Engineer: A glutamate on a strand, with histidines nearby, marks this site on 6-carboxy-5,6,7,8-tetrahydropterin synthase from Chitinophagaceae.

The target is: MILLTKIFRFEASHAIHEYPGLCKNIHGHSYKLLVSVTNIHPSEMDKKFGFVMDFKALKTLVNIHILDYFDHQLIVSKKYLKEHQNLNGLENIIVWDLEPSAENMILFIQKKLETVLPSNIKLVKLKLFETADSFIELNYD

The starting minibinder is: GRLTLLESLERRLDRQPGLSDDVVRRARAEGGPGAPARPRFFFDVARRAHPRVSVSDIFKALIAYQLRQREEAARAAQ

Computed backbone of the complex, before any changes:
Amino acid sequence: MILLTKIFRFEASHAIHEYPGLCKNIHGHSYKLLVSVTNIHPSEMDKKFGFVMDFKALKTLVNIHILDYFDHQLIVSKKYLKEHQNLNGLENIIVWDLEPSAENMILFIQKKLETVLPSNIKLVKLKLFETADSFIELNYD
Amino acid sequence: GRLTLLESLERRLDRQPGLSDDVVRRARAEGGPGAPARPRFFFDVARRAHPRVSVSDIFKALIAYQLRQREEAARAAQ
Repeated sequence: MILLTKIFRFEASHAIHEYPGLCKNIHGHSYKLLVSVTNIHPSEMDKKFGFVMDFKALKTLVNIHILDYFDHQLIVSKKYLKEHQNLNGLENIIVWDLEPSAENMILFIQKKLETVLPSNIKLVKLKLFETADSFIELNYD
Repeated sequence: GRLTLLESLERRLDRQPGLSDDVVRRARAEGGPGAPARPRFFFDVARRAHPRVSVSDIFKALIAYQLRQREEAARAAQ
């Protein structure tokens, strides 16, 4: 199996309910996201160069659907927003039903990419780093 | 204008004294009066001017600025 992996970087913050007050619940990260894909039918890879997928096409899809959504945003749960209603209507806020943990972020990314990737392209691995030393990983197949 | 106790506590989001104000000043000089309201631009200016400040503190400074702008706009509309 040949995998195409592309690395993406974005900055975002999220609020996780661990402490009273706004200040200690906001965590900002320089995220690194690794997206690994394969072609479901190797015989259908590009005849001229044998590519799994065009790197530019993968870059475009992930930028449009993942990076543009998260980049420089503050992600909060509806529960958190009820306690901090002064955050309502901020230009760079995303409001989720679920807590915006790294786990829920990578699951959101998985669901979105499965929707937008071409039918002949399979998502095989996602890696989401919050720091140089810590990551959440989804592997399948 | 008025500041509630809650708003006063939330203004403490700017954990680096003067960071938000310095970034706003630099952003206006670089991109004009509306530039600090653009999150990516604010962040980029902050990273260049304050390379040792954490990503978390830059985001807190941005949020603190945005909350102050909304409060000032609310007072002006009275």

Analyst: None of these binders has been made or assayed, so structures and outcomes alike are predictions. Each mutant is compared with its parent, the best binder so far.

Engineer: Binder L13 grazes target I26, and I63 packs against target I26 and L74. Would L13Y/I63D be an upgrade?

Analyst: No, a large predicted downgrade, with no reliable pose. Putting a charge against two hydrophobic side chains is probably costly, though the tyrosine may contribute.

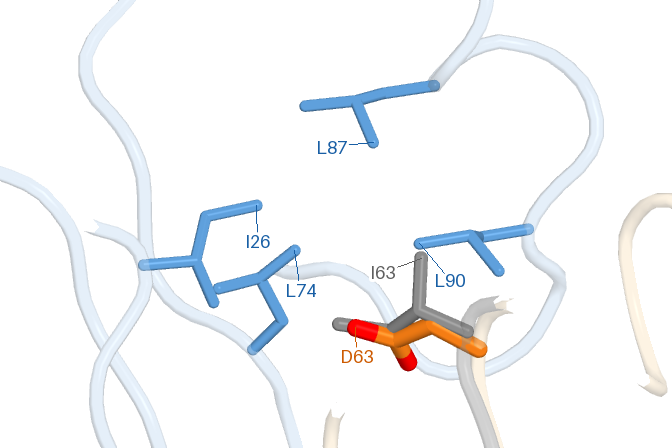
I63D is shown near target I26, L74 and L90, with the old side chain gray, the new one orange and target residues blue. The close-ups each come from a single predicted structure, whose polar contacts are dashed; the text goes by what most predictions agree on, which may be fewer bonds.

Engineer: S56 hydrogen-bonds to the target backbone at G28, as R70 does at N86 and N88. Does S56Q/R70I favor complex formation?

Analyst: It is disfavored in the model. Q56 bonds to the target backbone at I26 and G28, while I70 rests on target G89 and L90. Either glutamine's extra length or the lost arginine bonds could be responsible.

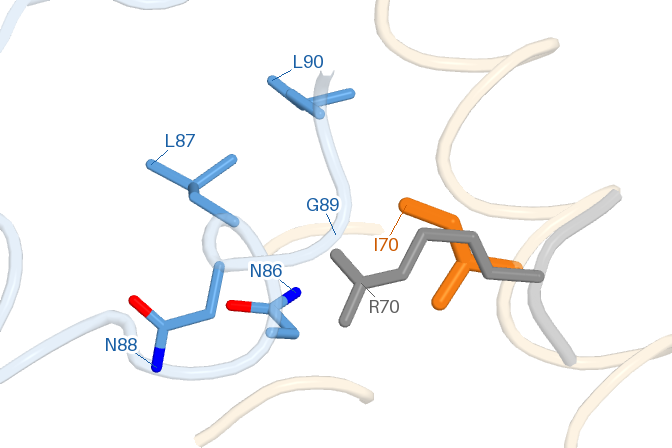
R70I sits beside the target loop from N86 to L90.

Engineer: P39 touches target N92, and F59 lies against target E11, A12, S13 and H72. Does P39K/F59W push affinity up or down?

Analyst: Far down, as predicted here. No convincing complex emerges. Tryptophan may be too bulky, or helix 3 may need its proline.

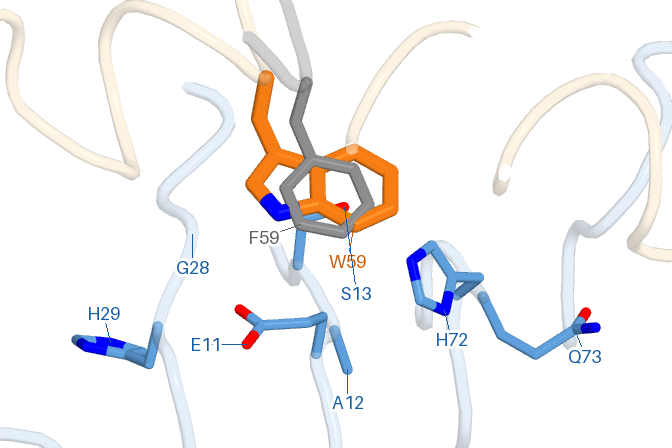
F59W appears with target E11, A12, S13 and H72.

Engineer: V55 packs against target G28 and H29, and R70 holds the target's N86 loop. Would V55R/R70M help engagement?

Analyst: No, it is expected to hinder it badly. The binder's placement becomes uncertain, perhaps because a long, charged arginine cannot fit where valine sits.

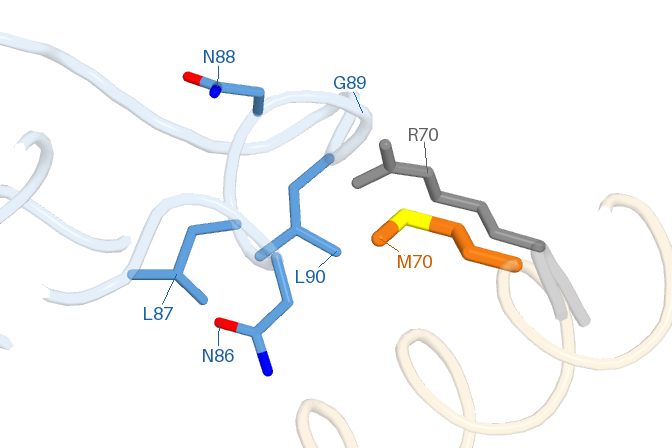
R70M is drawn with target N86 through L90.

Engineer: S56 bonds to target G28, while D57 has no steady partner. Does S56R/D57S lose affinity?

Analyst: Yes, much of its predicted affinity. There is no trustworthy pose, but arginine may crowd the backbone that little serine approaches closely.

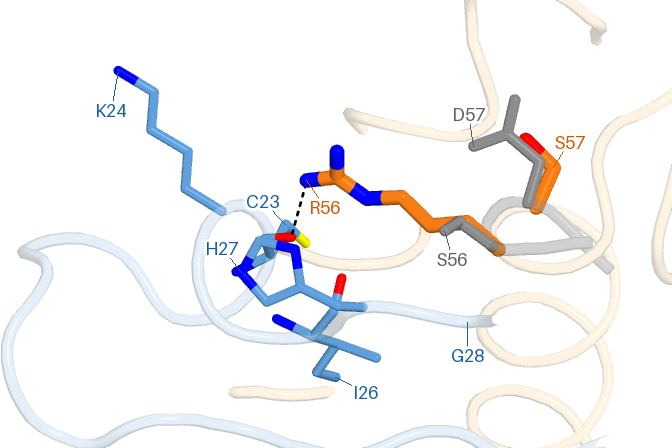
S56R/D57S is shown near target I26, H27 and G28.

Engineer: R40 forms a salt bridge with target D71 and, like F59, touches target H72. Does R40H/F59I raise, lower or preserve binding?

Analyst: It lowers computed binding sharply, leaving no dependable pose. Histidine probably cannot keep the bridge, and branched isoleucine may fill the ring's space poorly.

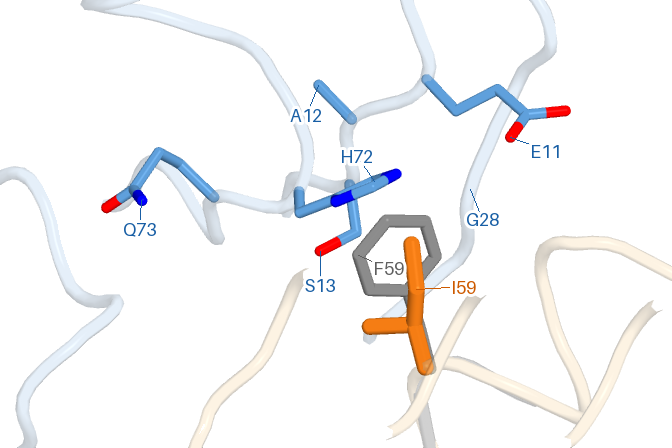
F59I appears beside target E11, S13 and H72.

Engineer: V55 rests on target G28 and H29, and K60 brushes target I26. Would V55I/K60Y be an upgrade?

Analyst: No, a large modelled downgrade. Yet I55 adds contact with target E11, and Y60 packs against target I26 and bonds to its backbone. The contacts don't explain the loss.

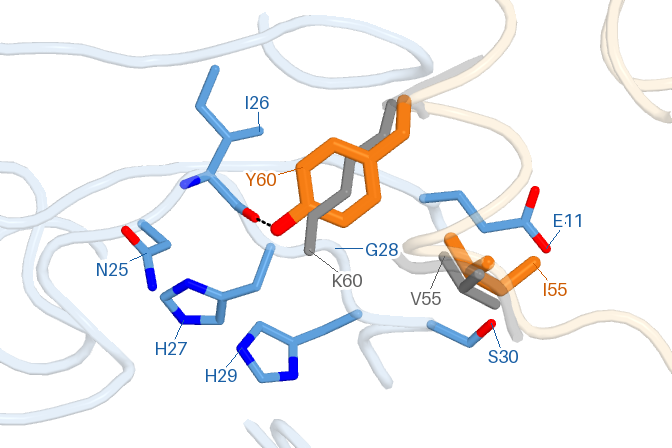
V55I/K60Y is drawn with target E11, I26, G28 and H29.

Engineer: E10 has no steady contact, and R70 bonds to target N86 and N88. Is the complex favored or disfavored by E10D/R70E?

Analyst: Neither; predicted binding is about the same, so the parent stays. D10 remains unengaged, and E70 touches target G89. The arginine's bonds therefore seem dispensable here.

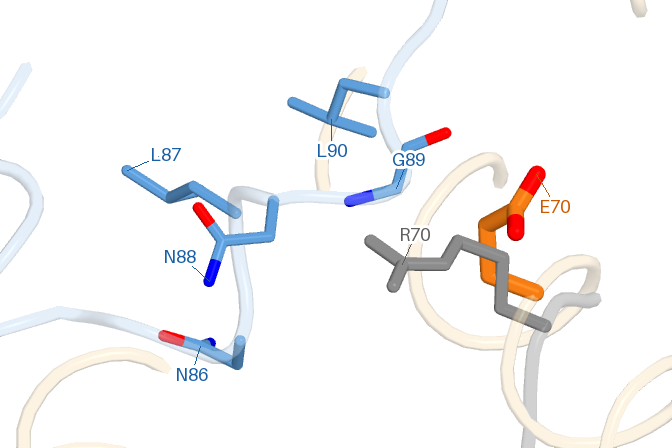
R70E sits near target N86, N88 and G89.

Engineer: Q66 touches target L90 and bonds to target N92, while L67 meets target N86. Which way does Q66N/L67T push affinity?

Analyst: Steeply down in the prediction, with no settled pose. Both side chains get shorter and may no longer reach that loop.

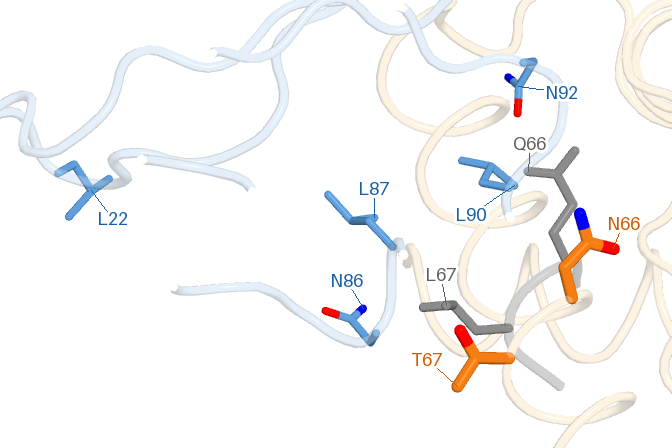
Q66N/L67T is shown with target N86, L90 and N92.

Engineer: I58 has no steady partner, and F59 covers target E11, A12, S13 and H72. Would I58R/F59M help engagement?

Analyst: Yes, it is expected to help, and this becomes the parent. The pose shifts: R58 forms a salt bridge with target E11, M59 packs against target S13, Q73 and L74, and binder D44 bonds to target H72. Flexible methionine may give the new charge pair room to form, but neither mutation is isolated.

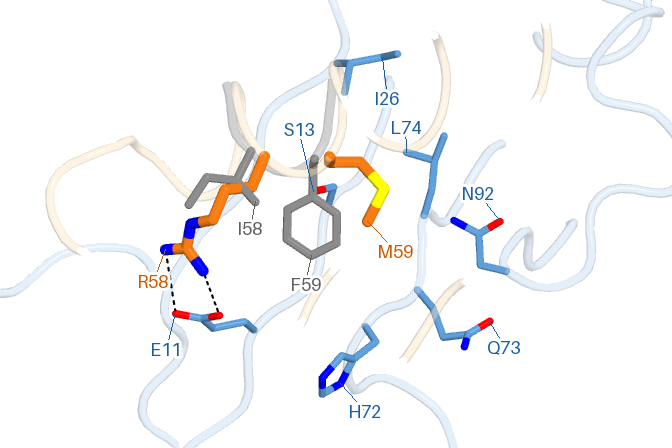
I58R/F59M appears with target E11, S13, Q73 and L74.

Engineer: V55 now touches target E11, G28 and H29, and R58 pairs with that E11. Does V55L/R58L lose affinity?

Analyst: Yes, the predicted loss is large. L55 keeps the same neighbors, but L58 makes no steady contact, and binder D44 loses its bond to target H72. That suggests the salt bridge matters, although extra bulk at 55 may also hurt.

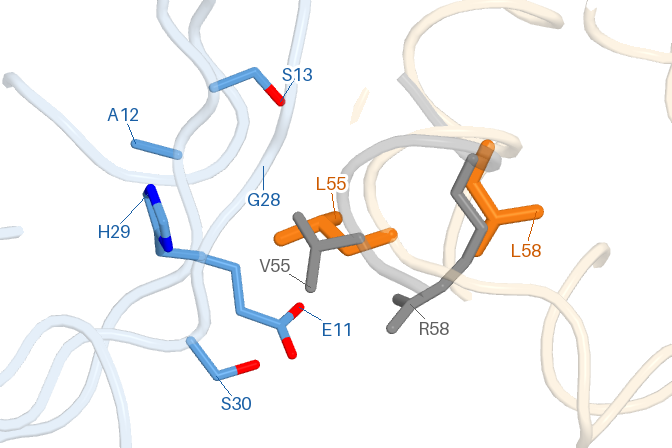
V55L/R58L is drawn near target E11, G28 and H29.

Engineer: S8 skims target C23 and K24, and R70 bonds to the target's N86 loop. What does S8W/R70S do to binding?

Analyst: It lowers modelled binding greatly. W8 lies against target N25, and S70 lets go of the loop. Since an earlier mutant tolerates losing R70, tryptophan's bulk may share the blame.

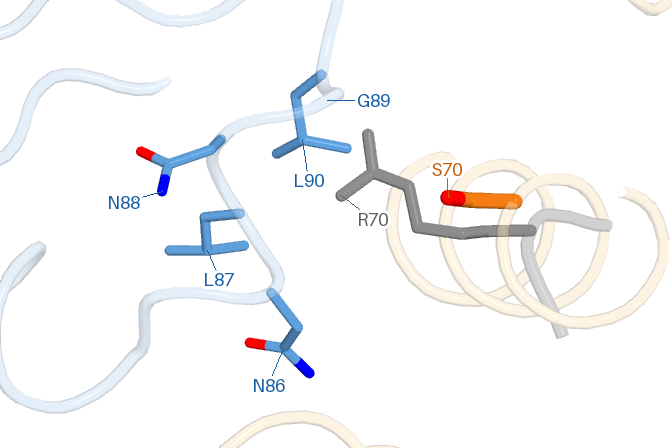
R70S is shown beside target N86 through L90.

Engineer: S56 and R70 both bond to target backbone, at G28 and at N86 and N88 respectively. Does S56R/R70L favor the complex?

Analyst: It is strongly disfavored in the prediction, and no credible pose remains. Crowding at 56 is again plausible.

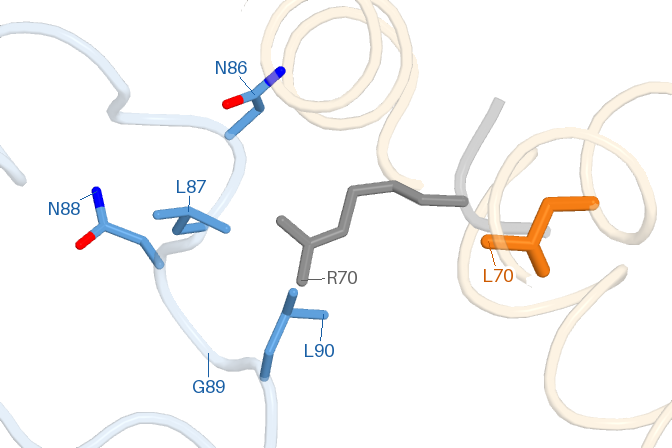
R70L, laid onto the parent's pose, appears with target N86 through L90.

Engineer: R2 has no steady partner, and R12 leans on target C23 and K24. Does R2P/R12T move affinity up or down?

Analyst: Up, by the prediction, and both mutations carry forward. Neither new residue makes steady contact, but binder L3 gains a backbone bond to target N25, L5 meets target I26, and I63 meets target L90. Removing a positive charge near target K24 might let helix 1 settle.

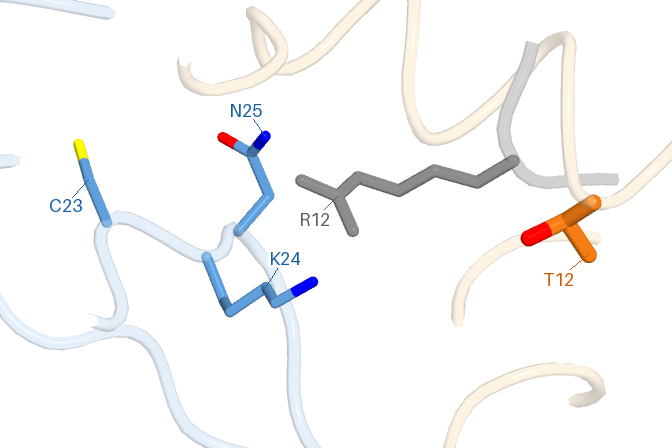
R12T is drawn with target C23, K24 and N25.

Engineer: L6 only grazes target N86, and F41 makes no steady contact. Would L6D/F41E help engagement?

Analyst: Yes, it is predicted to help, giving a new parent. D6 hydrogen-bonds to target N86, E41 stays unengaged, and binder L67 gains target L90. Aspartate probably suits that polar neighbor better than leucine, though F41E may contribute indirectly.

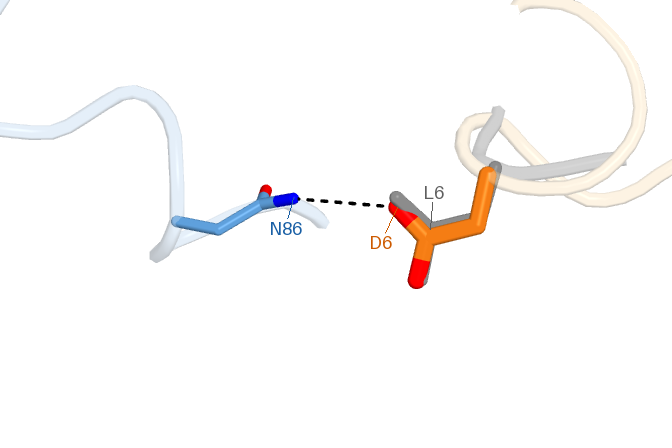
L6D is shown beside target N86.

Engineer: S56 bonds to target G28, and M59 lies against target S13, Q73 and L74. Does S56R/M59F lose affinity?

Analyst: Yes, computed affinity falls a long way. R56 touches target H27 without the backbone bond, and F59 returns to its original contacts. Losing serine's bond is a likely cause, possibly compounded by the ring.

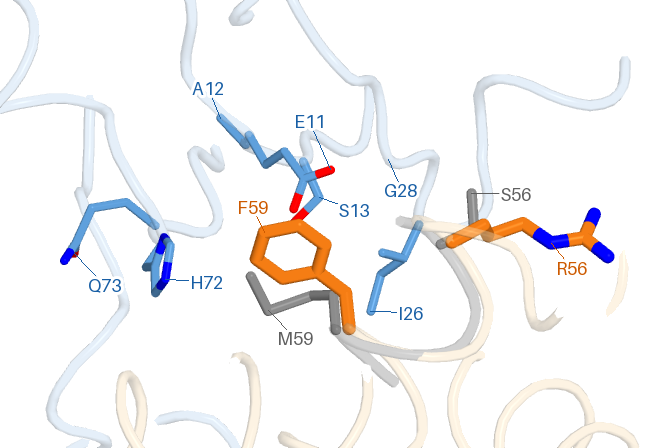
S56R/M59F appears with target E11, S13, G28 and H72.

Engineer: Neither T12 nor E30 steadily touches the target. Does T12R/E30R raise, lower or preserve binding?

Analyst: It lowers predicted binding. Neither arginine finds a partner, and binder L5 loses target I26, H84 and L87, which suggests an indirect effect on helix 1.

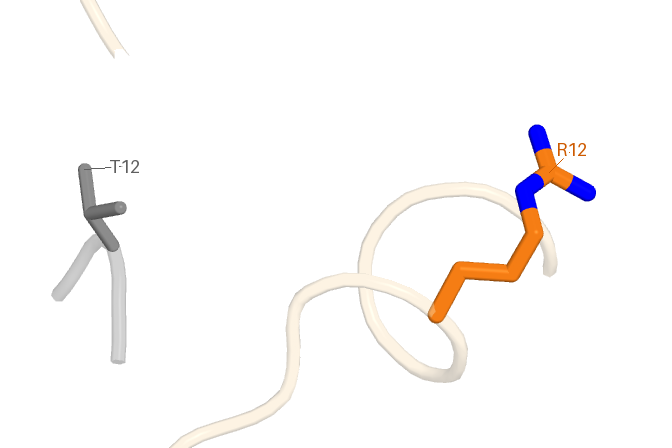
T12R is shown with the parent laid onto the new pose and no target residue close enough to draw.

Engineer: Which design comes out best?

Analyst: The one carrying R2P/L6D/R12T/F41E/I58R/F59M. It is predicted to bind far better than the start, with a confidently modelled interface.

Its sequence is: GPLTLDESLERTLDRQPGLSDDVVRRARAEGGPGAPARPREFFDVARRAHPRVSVSDRMKALIAYQLRQREEAARAAQ

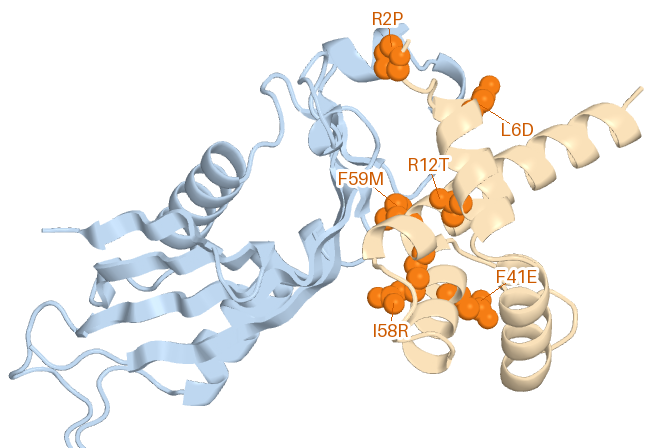
The whole final complex shows the target pale blue, the binder pale orange and side chains that differ from the start as orange spheres.

Engineer: What does this target want from a binder?

Analyst: The predictions favor arginines at binder 47 and 58 around target E11, with flexible methionine at 59 against target S13, Q73 and L74. They favor compact V55 and a small hydrogen-bonding S56 beside target G28. Binder I63, Q66 and L67 supply the reach and packing to cover target L90, while F43 rests on target E11 and H72. On helix 1, hydrophobic L5 meets target I26 and L87, and polar D6 bonds to target N86.

They disfavor mutants with larger residues at 55 or 56, a charge at 63, or shorter side chains at 66 and 67, whereas position 70 appears to tolerate glutamate. Because the mutations all come in pairs, each single-position preference remains an inference.